Nanobody edits against a Photorhabdus Immunity protein 30 domain-containing protein

The starting design is a 122-residue nanobody (VHH) that sits against a mostly helical surface of an Immunity protein 30 domain-containing protein from Photorhabdus. All structures and effects described here are predictions from models, and none has been tested in the lab.

Target sequence, possibly one domain of the protein: MNLIEDLKKSSSMDSPESIRIFSNTLRKMAESKDKKYLPIILNYLDDESEYTDMMKEIMGMAESFEAIDYVSTIIGFNEVLQKKALDWLDIIHYRITNSEKHIDI

Starting design: QVQLQESGGGLVQAGGSLRLSCAVSGSISNILRLGWYRQAPGKQREFVASIRPDGETYYRDSVKGRFTISRDNAKNTVYLQMNSLKPEDTAVYYCNARRIDVSRGGDLDIYWGQGTQVTVSS

Co-folded model of the target and the binder:
């Protein structure tokens, strides 16, 4: 089973089944606590996606990683997110600056 | 809650101009961007233009150079100036707002107006 491939195959979210697979795959990636998945899951943030509940889930799953891994990944991925997910990046920055867990990192 | 009310639509001949207005009211703090979308009959809603609080603007390629989005912060109103109109611009135009809901820890709220019809005759 390849979680990265499963996430990619279900990313169209064009059926209830693909939505369920995408959400379950995100959860498995977050549960692994392997930081290699952080930029992968963040790469699916998209300002024009109609699936806003899923966008919130992506953000929440990323926030569940170790604080240093999460914040450093946002810093390194900032330019990518500015191009396609600026609304979500603004929300991420707001949540980091208002979180005692993340603010001093 | 944010409320959006469009006005300024109508019938215009090709090559003509219209100016759409969207009055923004309610809980207007923490707006991420304001914008316009449109939907022709039988087609999916599509992005037209947006403006962010710092004044930065974005446009669909097919309207660049013909449409201008602007805002008047004192009146809480966003405008879409549409010049050189073409029959393919015919659609219902919707005002859109995206807002951070700080009361829910930084959640995204999306709001739509009820739309205003723009019809461009050849």
């Amino acid at each position: 089973m390849n979680l990265i491939e499963d996430l990619k195959k279900s990313s169209s979210m064009d059926s209830p089944e693909s939505i369920r697979i995408f959400s379950n795959t995100l959860r498995k990636m977050a549960e692994s606590k392997d930081k290699k998945y952080l930029p992968i899951i963040l790469n699916y943030l998209d300002d024009e996606s109609e699936y806003t509940d899923m966008m919130k889930e992506i953000m929440g799953m990323a926030e569940s990683f170790e604080a240093i891994d999460y914040v450093s990944t946002i810093i390194g991925f900032n330019e990518v997110l500015q191009k396609k997910a600026l609304d979500w990046l603004d929300i991420i920055h707001y949540r980091i600056t208002n979180s005692e867990k993340h603010i001093d990192i | 809650q944010v409320q959006l009310q469009e006005s300024g639509g109508g019938l215009v001949q090709a090559g003509g101009s219209l100016r759409l207005s969207c009055a923004v009211s309610g809980s207007i703090s923490n707006i991420l961007r304001l914008g316009w979308y449109r939907q022709a009959p039988g087609k999916q809603r599509e992005f037209v233009a947006s403006i962010r609080p710092d004044g930065e603007t974005y446009y669909r390629d097919s309207v660049k150079g013909r449409f201008t989005i602007s805002r008047d912060n004192a009146k809480n109103t966003v405008y879409l100036q549409m010049n050189s109109l073409k029959p393919e611009d015919t659609a219902v135009y919707y005002c859109n707002a995206r807002r951070i809901d700080v009361s829910r820890g930084g959640d995204l709220d999306i709001y739509w107006g009820q739309g205003t019809q723009v019809t461009v005759s050849s």

Residues are numbered sequentially along each chain, not by an antibody scheme. The binder's L32 in CDR1 and I100, V102 and L108 in CDR3 cover a hydrophobic patch formed by target W88, I91 and Y94. Beside it, binder R33, R52 and R98 form salt bridges with target D87, with R33 also reaching target E48 and R52 reaching target D90. Binder D107 pairs with target K56, and framework Y37 hydrogen-bonds to target E48. Each variant is made from and compared with the reference, meaning the best design so far.

The first variant carries D107→N, and predicted affinity for the target improves. This CDR3 residue gives up its salt bridge with target K56 and rests against the lysine instead. A neutral amide may be cheaper to shield from water than a carboxylate, which could outweigh the lost ion pair. The edit is carried forward.

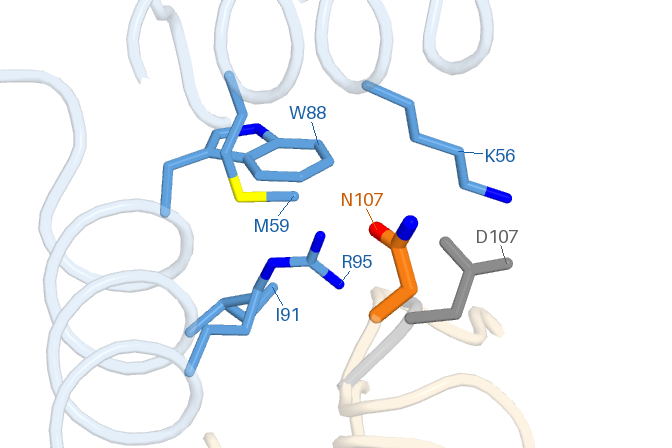
D107→N near target K56, M59, W88, I91 and R95, with the old side chain in gray, the new one in orange and target residues in blue. Here and below, any dashes link polar atoms that lie close in one sampled model; the text goes by what most predictions agree on, which may be fewer bonds.

For R99→K, the predicted call is enhanced binding. Neither side chain at this CDR3 position keeps a lasting contact with the target, so the effect is probably indirect. Binder R33 switches its salt bridge from target E48 to D47, binder Y37 lets go of E48, and binder L108 gains contact with target T52. K99 joins the reference.

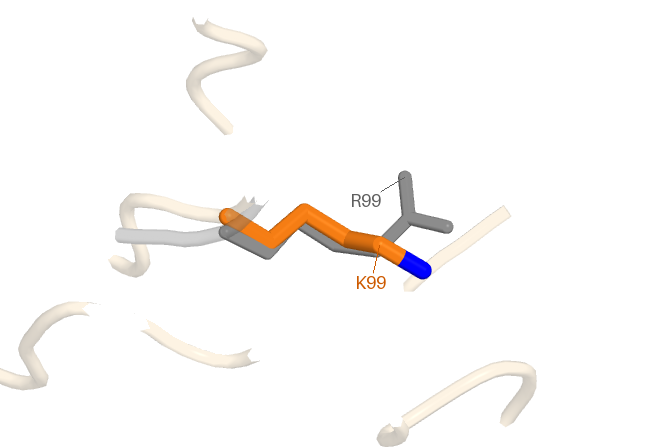
R99→K, with no target residue near enough to be drawn.

For the variant with V102→L, G105→Q and I110→T, predicted affinity declines sharply. In the reference, V102 lies against target Y94, G105 grazes target Y94 and R95, and I110 just reaches target T52. The variant has no reliable placement on the target. Larger side chains may crowd the CDR3 tip, but no single edit can be blamed, and none is kept.

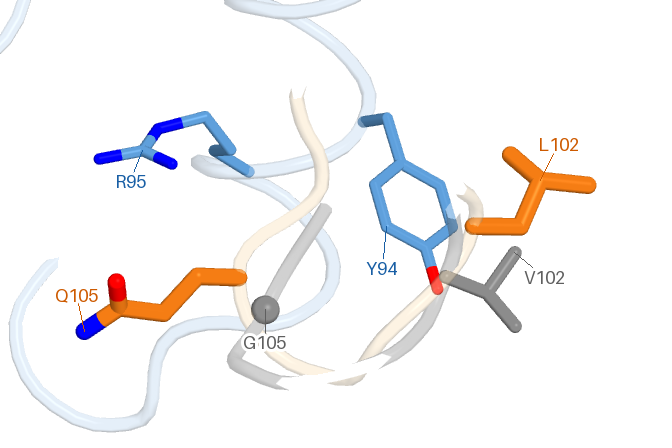
G105→Q and V102→L beside target Y94 and R95.

The computed verdict on G106→N in the binder is much weaker binding. The glycine backbone hydrogen-bonds to target R95, whereas asparagine leans on target Y94 and R95 without that bond. Binder L108 also loses its contact with target T52 and its backbone hydrogen bond to target K56, while binder R33 and Y37 return to target E48. Glycine probably permits a loop shape that a side chain disturbs, and it stays.

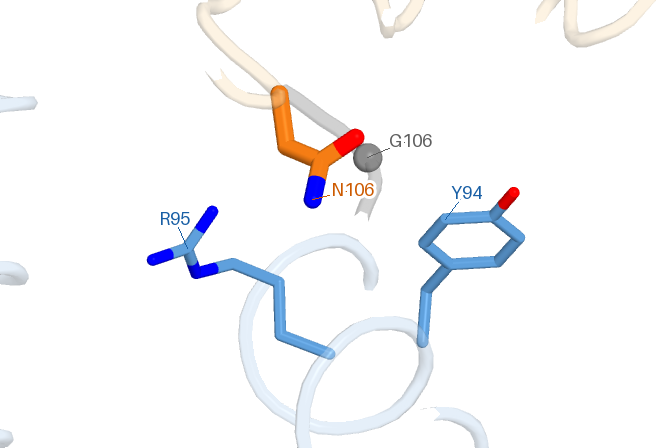
G106→N beside target Y94 and R95.

When L32→R, I100→Y and G106→Y are introduced, the modelled complex is far weaker. The binder shifts on the target. R32 forms a salt bridge with target D90 in place of leucine's packing on D87, D90 and I91. Y100 hydrogen-bonds to target D87 and D90 but leaves Y94, and Y106 lies on target K56, W88 and I91 without the backbone bond to R95. The new contacts apparently do not repay the lost fit, and the reference stands.

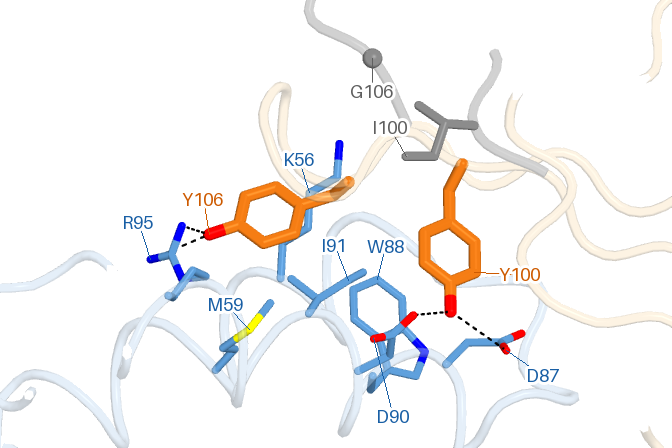
I100→Y and G106→Y near target K56, D87, W88, D90 and I91, with the old binder laid onto the new pose.

In silico, L108→P looks like a large downgrade. Proline keeps the backbone bond to target K56 and the contacts with W88 and I91, but packs against target K56 and M59 instead of T52. Binder G106 loses its bond to target R95, and binder N107 comes away from K56. The rigid ring may distort CDR3, and new framework contacts with target D14 and E48 do not rescue the variant. Leucine stays.

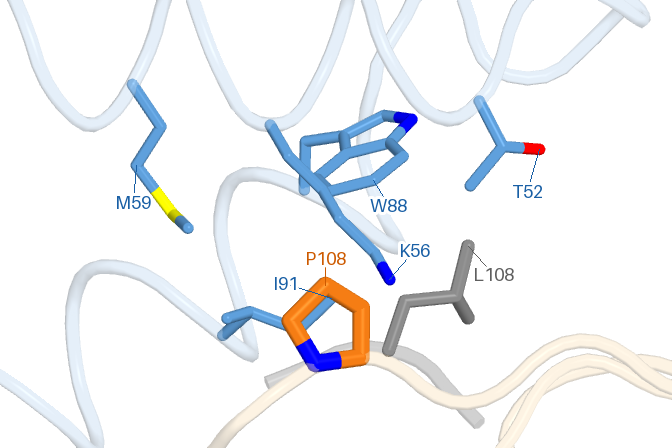
L108→P among target T52, K56, M59, W88 and I91.

With E56→A, R98→K and D109→A, predicted affinity improves. Binder positions 56 in CDR2 and 109 in CDR3 have no stable target contact before or after. R98 had a salt bridge with target D87, while K98 only brushes target D47 and D87, so the contacts do not explain the gain. Removing two acids may suit this acidic part of the target, though the edits' shares cannot be separated. All three enter the reference.

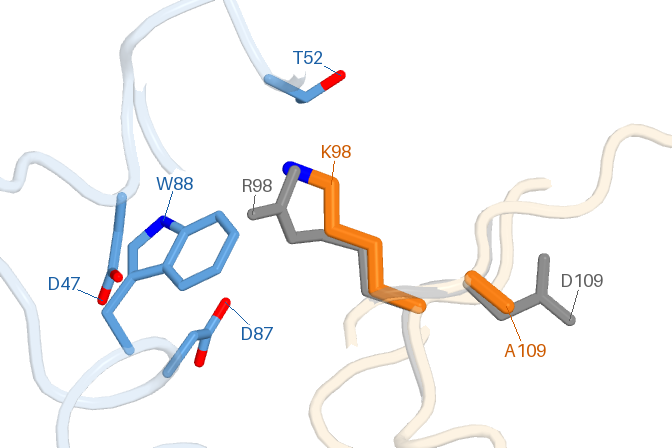
R98→K and D109→A with target D47, T52, D87 and W88.

The predicted call on N107→D is reduced binding. This reversal restores the salt bridge with target K56 in place of asparagine's packing. It agrees with the first variant in a different background: the neutral residue does better here, even beside a lysine. N107 is retained.

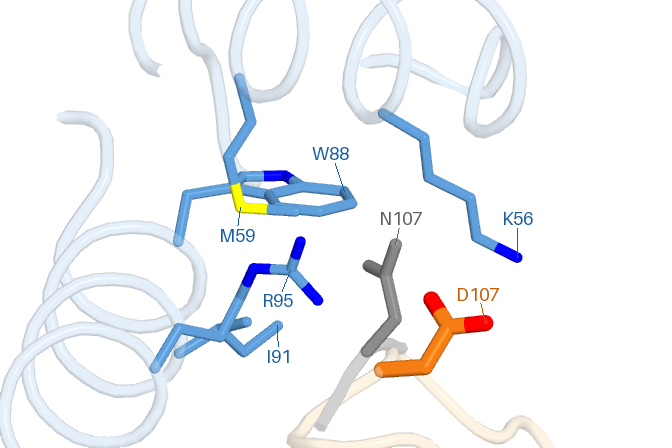
N107→D near target K56, M59, W88, I91 and R95.

For the L108→G variant, computed affinity falls steeply. Leucine spans target T52, W88 and I91, and without it the binder finds no dependable pose. Glycine removes the hydrophobic side chain and probably loosens the loop as well, so the edit is dropped.

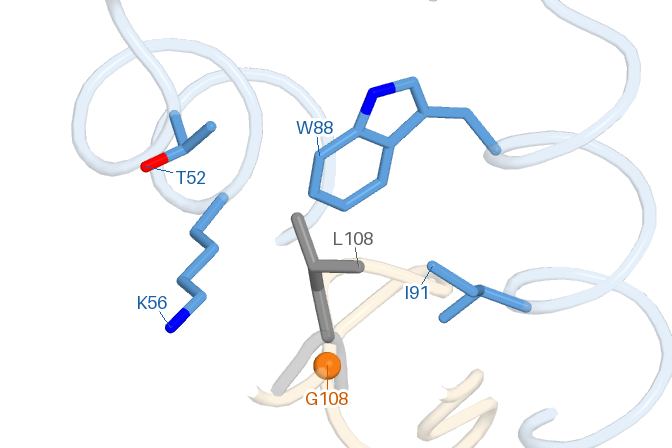
L108→G laid onto the reference pose, with target T52, K56, W88 and I91.

The verdict on G106→L is much worse predicted binding. In the current reference, the glycine only skims target I91, Y94 and R95, yet the leucine variant cannot be placed with confidence. Light contact need not mean spare room, and glycine's backbone freedom may matter more than added hydrophobic surface. The reference is unchanged.

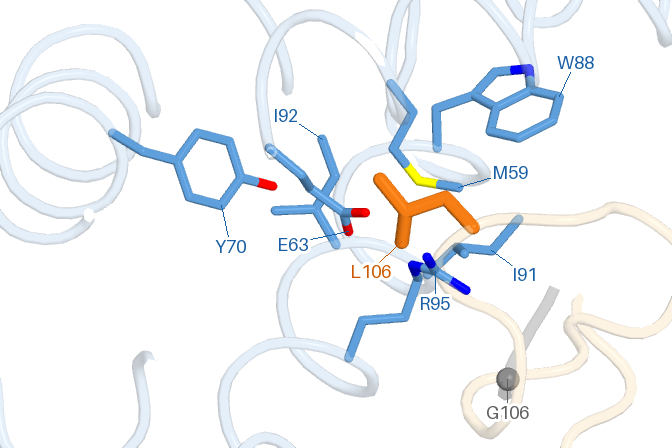
G106→L laid onto the reference pose, with target residues including M59, W88, I91 and R95.

When K98→R, N107→T and A109→D are introduced, the complex is predicted to be much weaker. R98 regains its salt bridge with target D87 and bonds to the backbone of target D47. T107 leaves target K56 and only grazes R95, while binder L108 loses its hold on target T52 and K56. Two of these edits undo part of an earlier gain, so threonine cannot be singled out. The set is discarded.

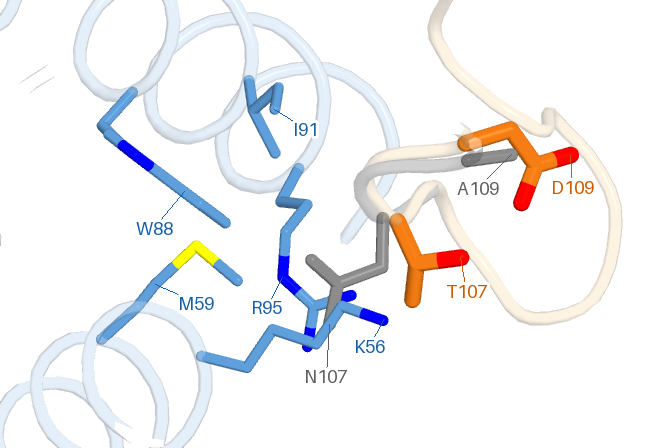
N107→T and A109→D with target K56, M59, W88, I91 and R95.

Modelled together, L32→Y, R52→M and V102→N look like a major downgrade. No trustworthy pose emerges. In the reference, L32 rests on target D87, D90 and I91, R52 pairs with target D87 and D90, and V102 touches target Y94. Added bulk, lost charge and a polar group at a hydrophobic contact could each contribute. None of the edits is kept.

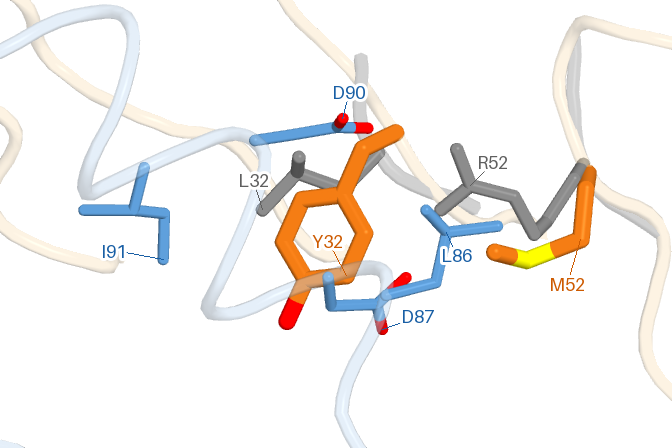
L32→Y and R52→M laid onto the reference pose, with target L86, D87, D90 and I91.

With G106→Y alone, predicted affinity worsens greatly. The glycine's light contact with target I91, Y94 and R95 gives way to an uncertain pose. Tyrosine now fares badly without accompanying edits, as asparagine and leucine do, which suggests that the loop needs glycine's small size or flexibility. G106 remains.

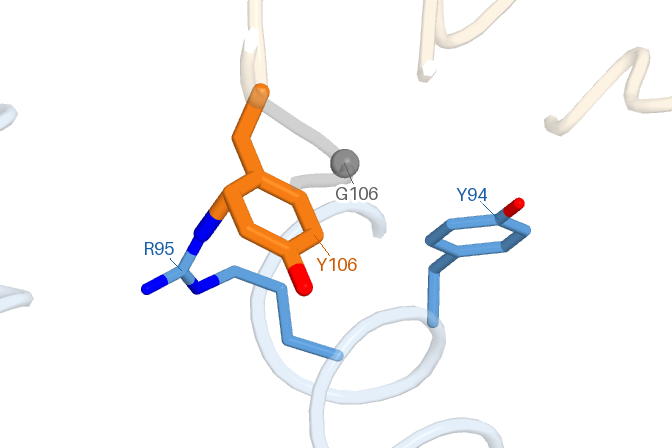
G106→Y beside target Y94 and R95.

For R33→S, the predicted call is greatly reduced binding. The CDR1 arginine bridges target D47, in a loop, and D87, in a helix. Serine is short and uncharged, so it presumably cannot tie these acids together, and the variant has no well-defined position on the target. Arginine is kept.

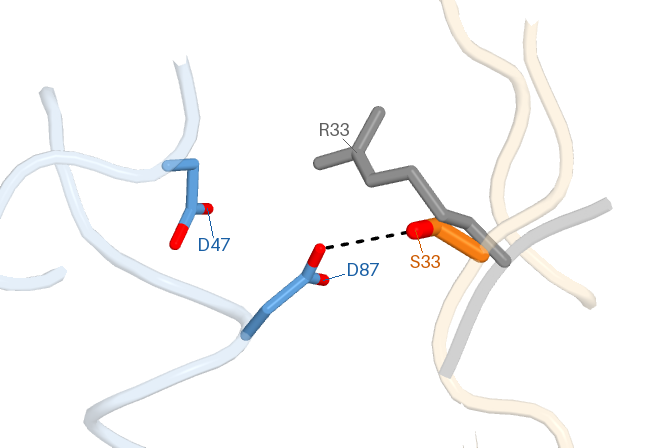
R33→S with target D47 and D87.

For the I100→V variant, modelled affinity declines sharply. Isoleucine touches both target I91 and Y94, while valine, one carbon smaller, reaches only Y94. Hydrophobic character alone seems insufficient without the reach to I91, and I100 stays.

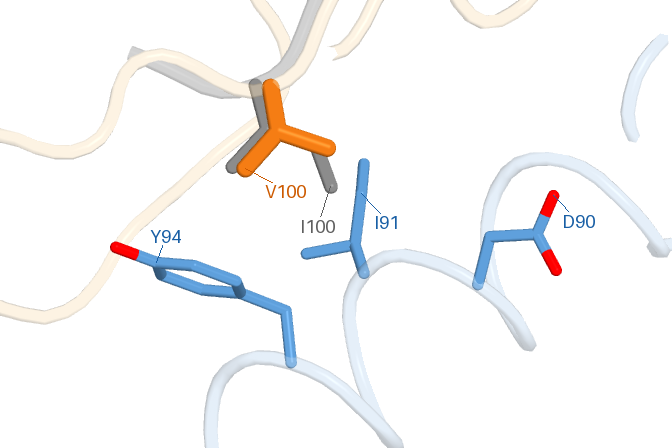
I100→V near target D90, I91 and Y94.

The computed verdict on K98→E is far weaker binding. Lysine sits at the edge of contact with target D47 and D87, and with glutamate no convincing pose is found. Repulsion between the new carboxylate and those acids is a likely cause, since charge acts beyond direct contact. The edit is rejected.

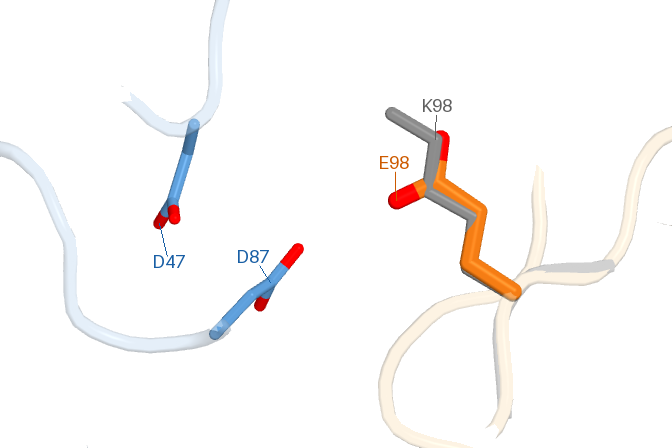
K98→E laid onto the reference pose, with target D47 and D87.

In silico, L32→N, V102→A and I110→L together look like a severe downgrade. The binder's placement becomes unreliable. Asparagine puts a polar group where leucine met target D87, D90 and I91, alanine shortens the side chain that met target Y94, and leucine reshapes a marginal contact with target T52. Lost hydrophobic packing is plausible, but the edits are not separated, and none is kept.

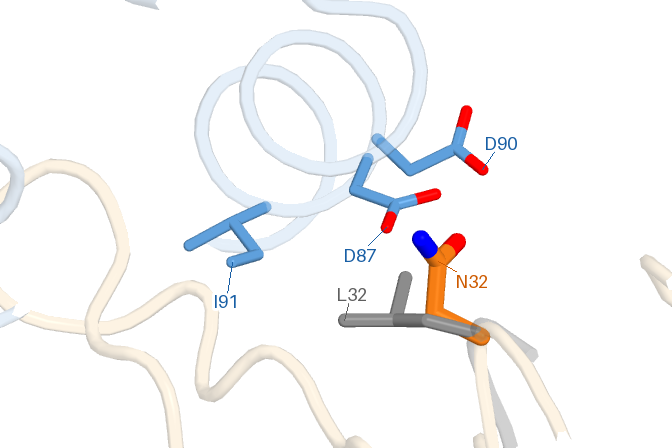
L32→N laid onto the reference pose, with target D87, D90 and I91.

The best design overall carries E56→A, R98→K, R99→K, D107→N and D109→A. It is predicted to bind far better than the starting design, and its interface is modelled with confidence.

Final design: QVQLQESGGGLVQAGGSLRLSCAVSGSISNILRLGWYRQAPGKQREFVASIRPDGATYYRDSVKGRFTISRDNAKNTVYLQMNSLKPEDTAVYYCNAKKIDVSRGGNLAIYWGQGTQVTVSS

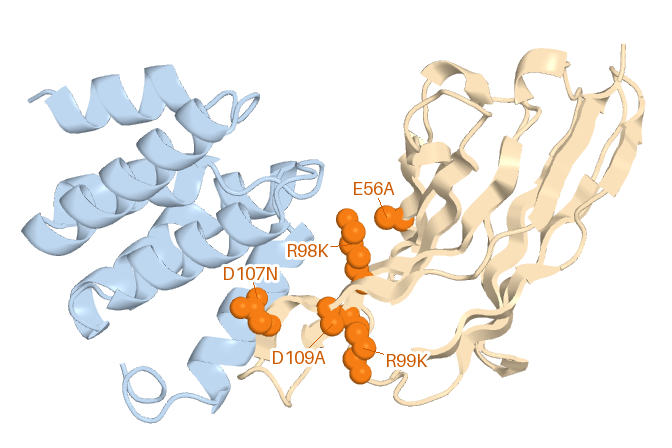
The whole final complex, with the target in pale blue, the binder in pale orange and side chains that differ from the start as orange spheres.

The predictions favor a binder that meets the target's acids with positive charge and its hydrophobic patch with closely fitting aliphatic side chains. Binder R33 pairs with target D47 and D87, and binder R52 with target D87 and D90, with binder K98 nearby. Binder L32, I100, V102 and L108 cover target T52, W88, I91 and Y94. Single edits support R33, K98, I100 and L108, while the case for L32, R52 and V102 rests on contacts and combined edits.

In CDR3, the predictions also favor lysine at 99, glycine at 106 and neutral asparagine at 107, in a loop whose backbone bonds to target R95 through G105 and to target K56 through L108. They disfavor an acid at binder position 98 or 107, a larger residue at 106, a shorter one at 33 or 100, and proline or glycine at 108. An added salt bridge is not expected to help if it costs the loop its close fit.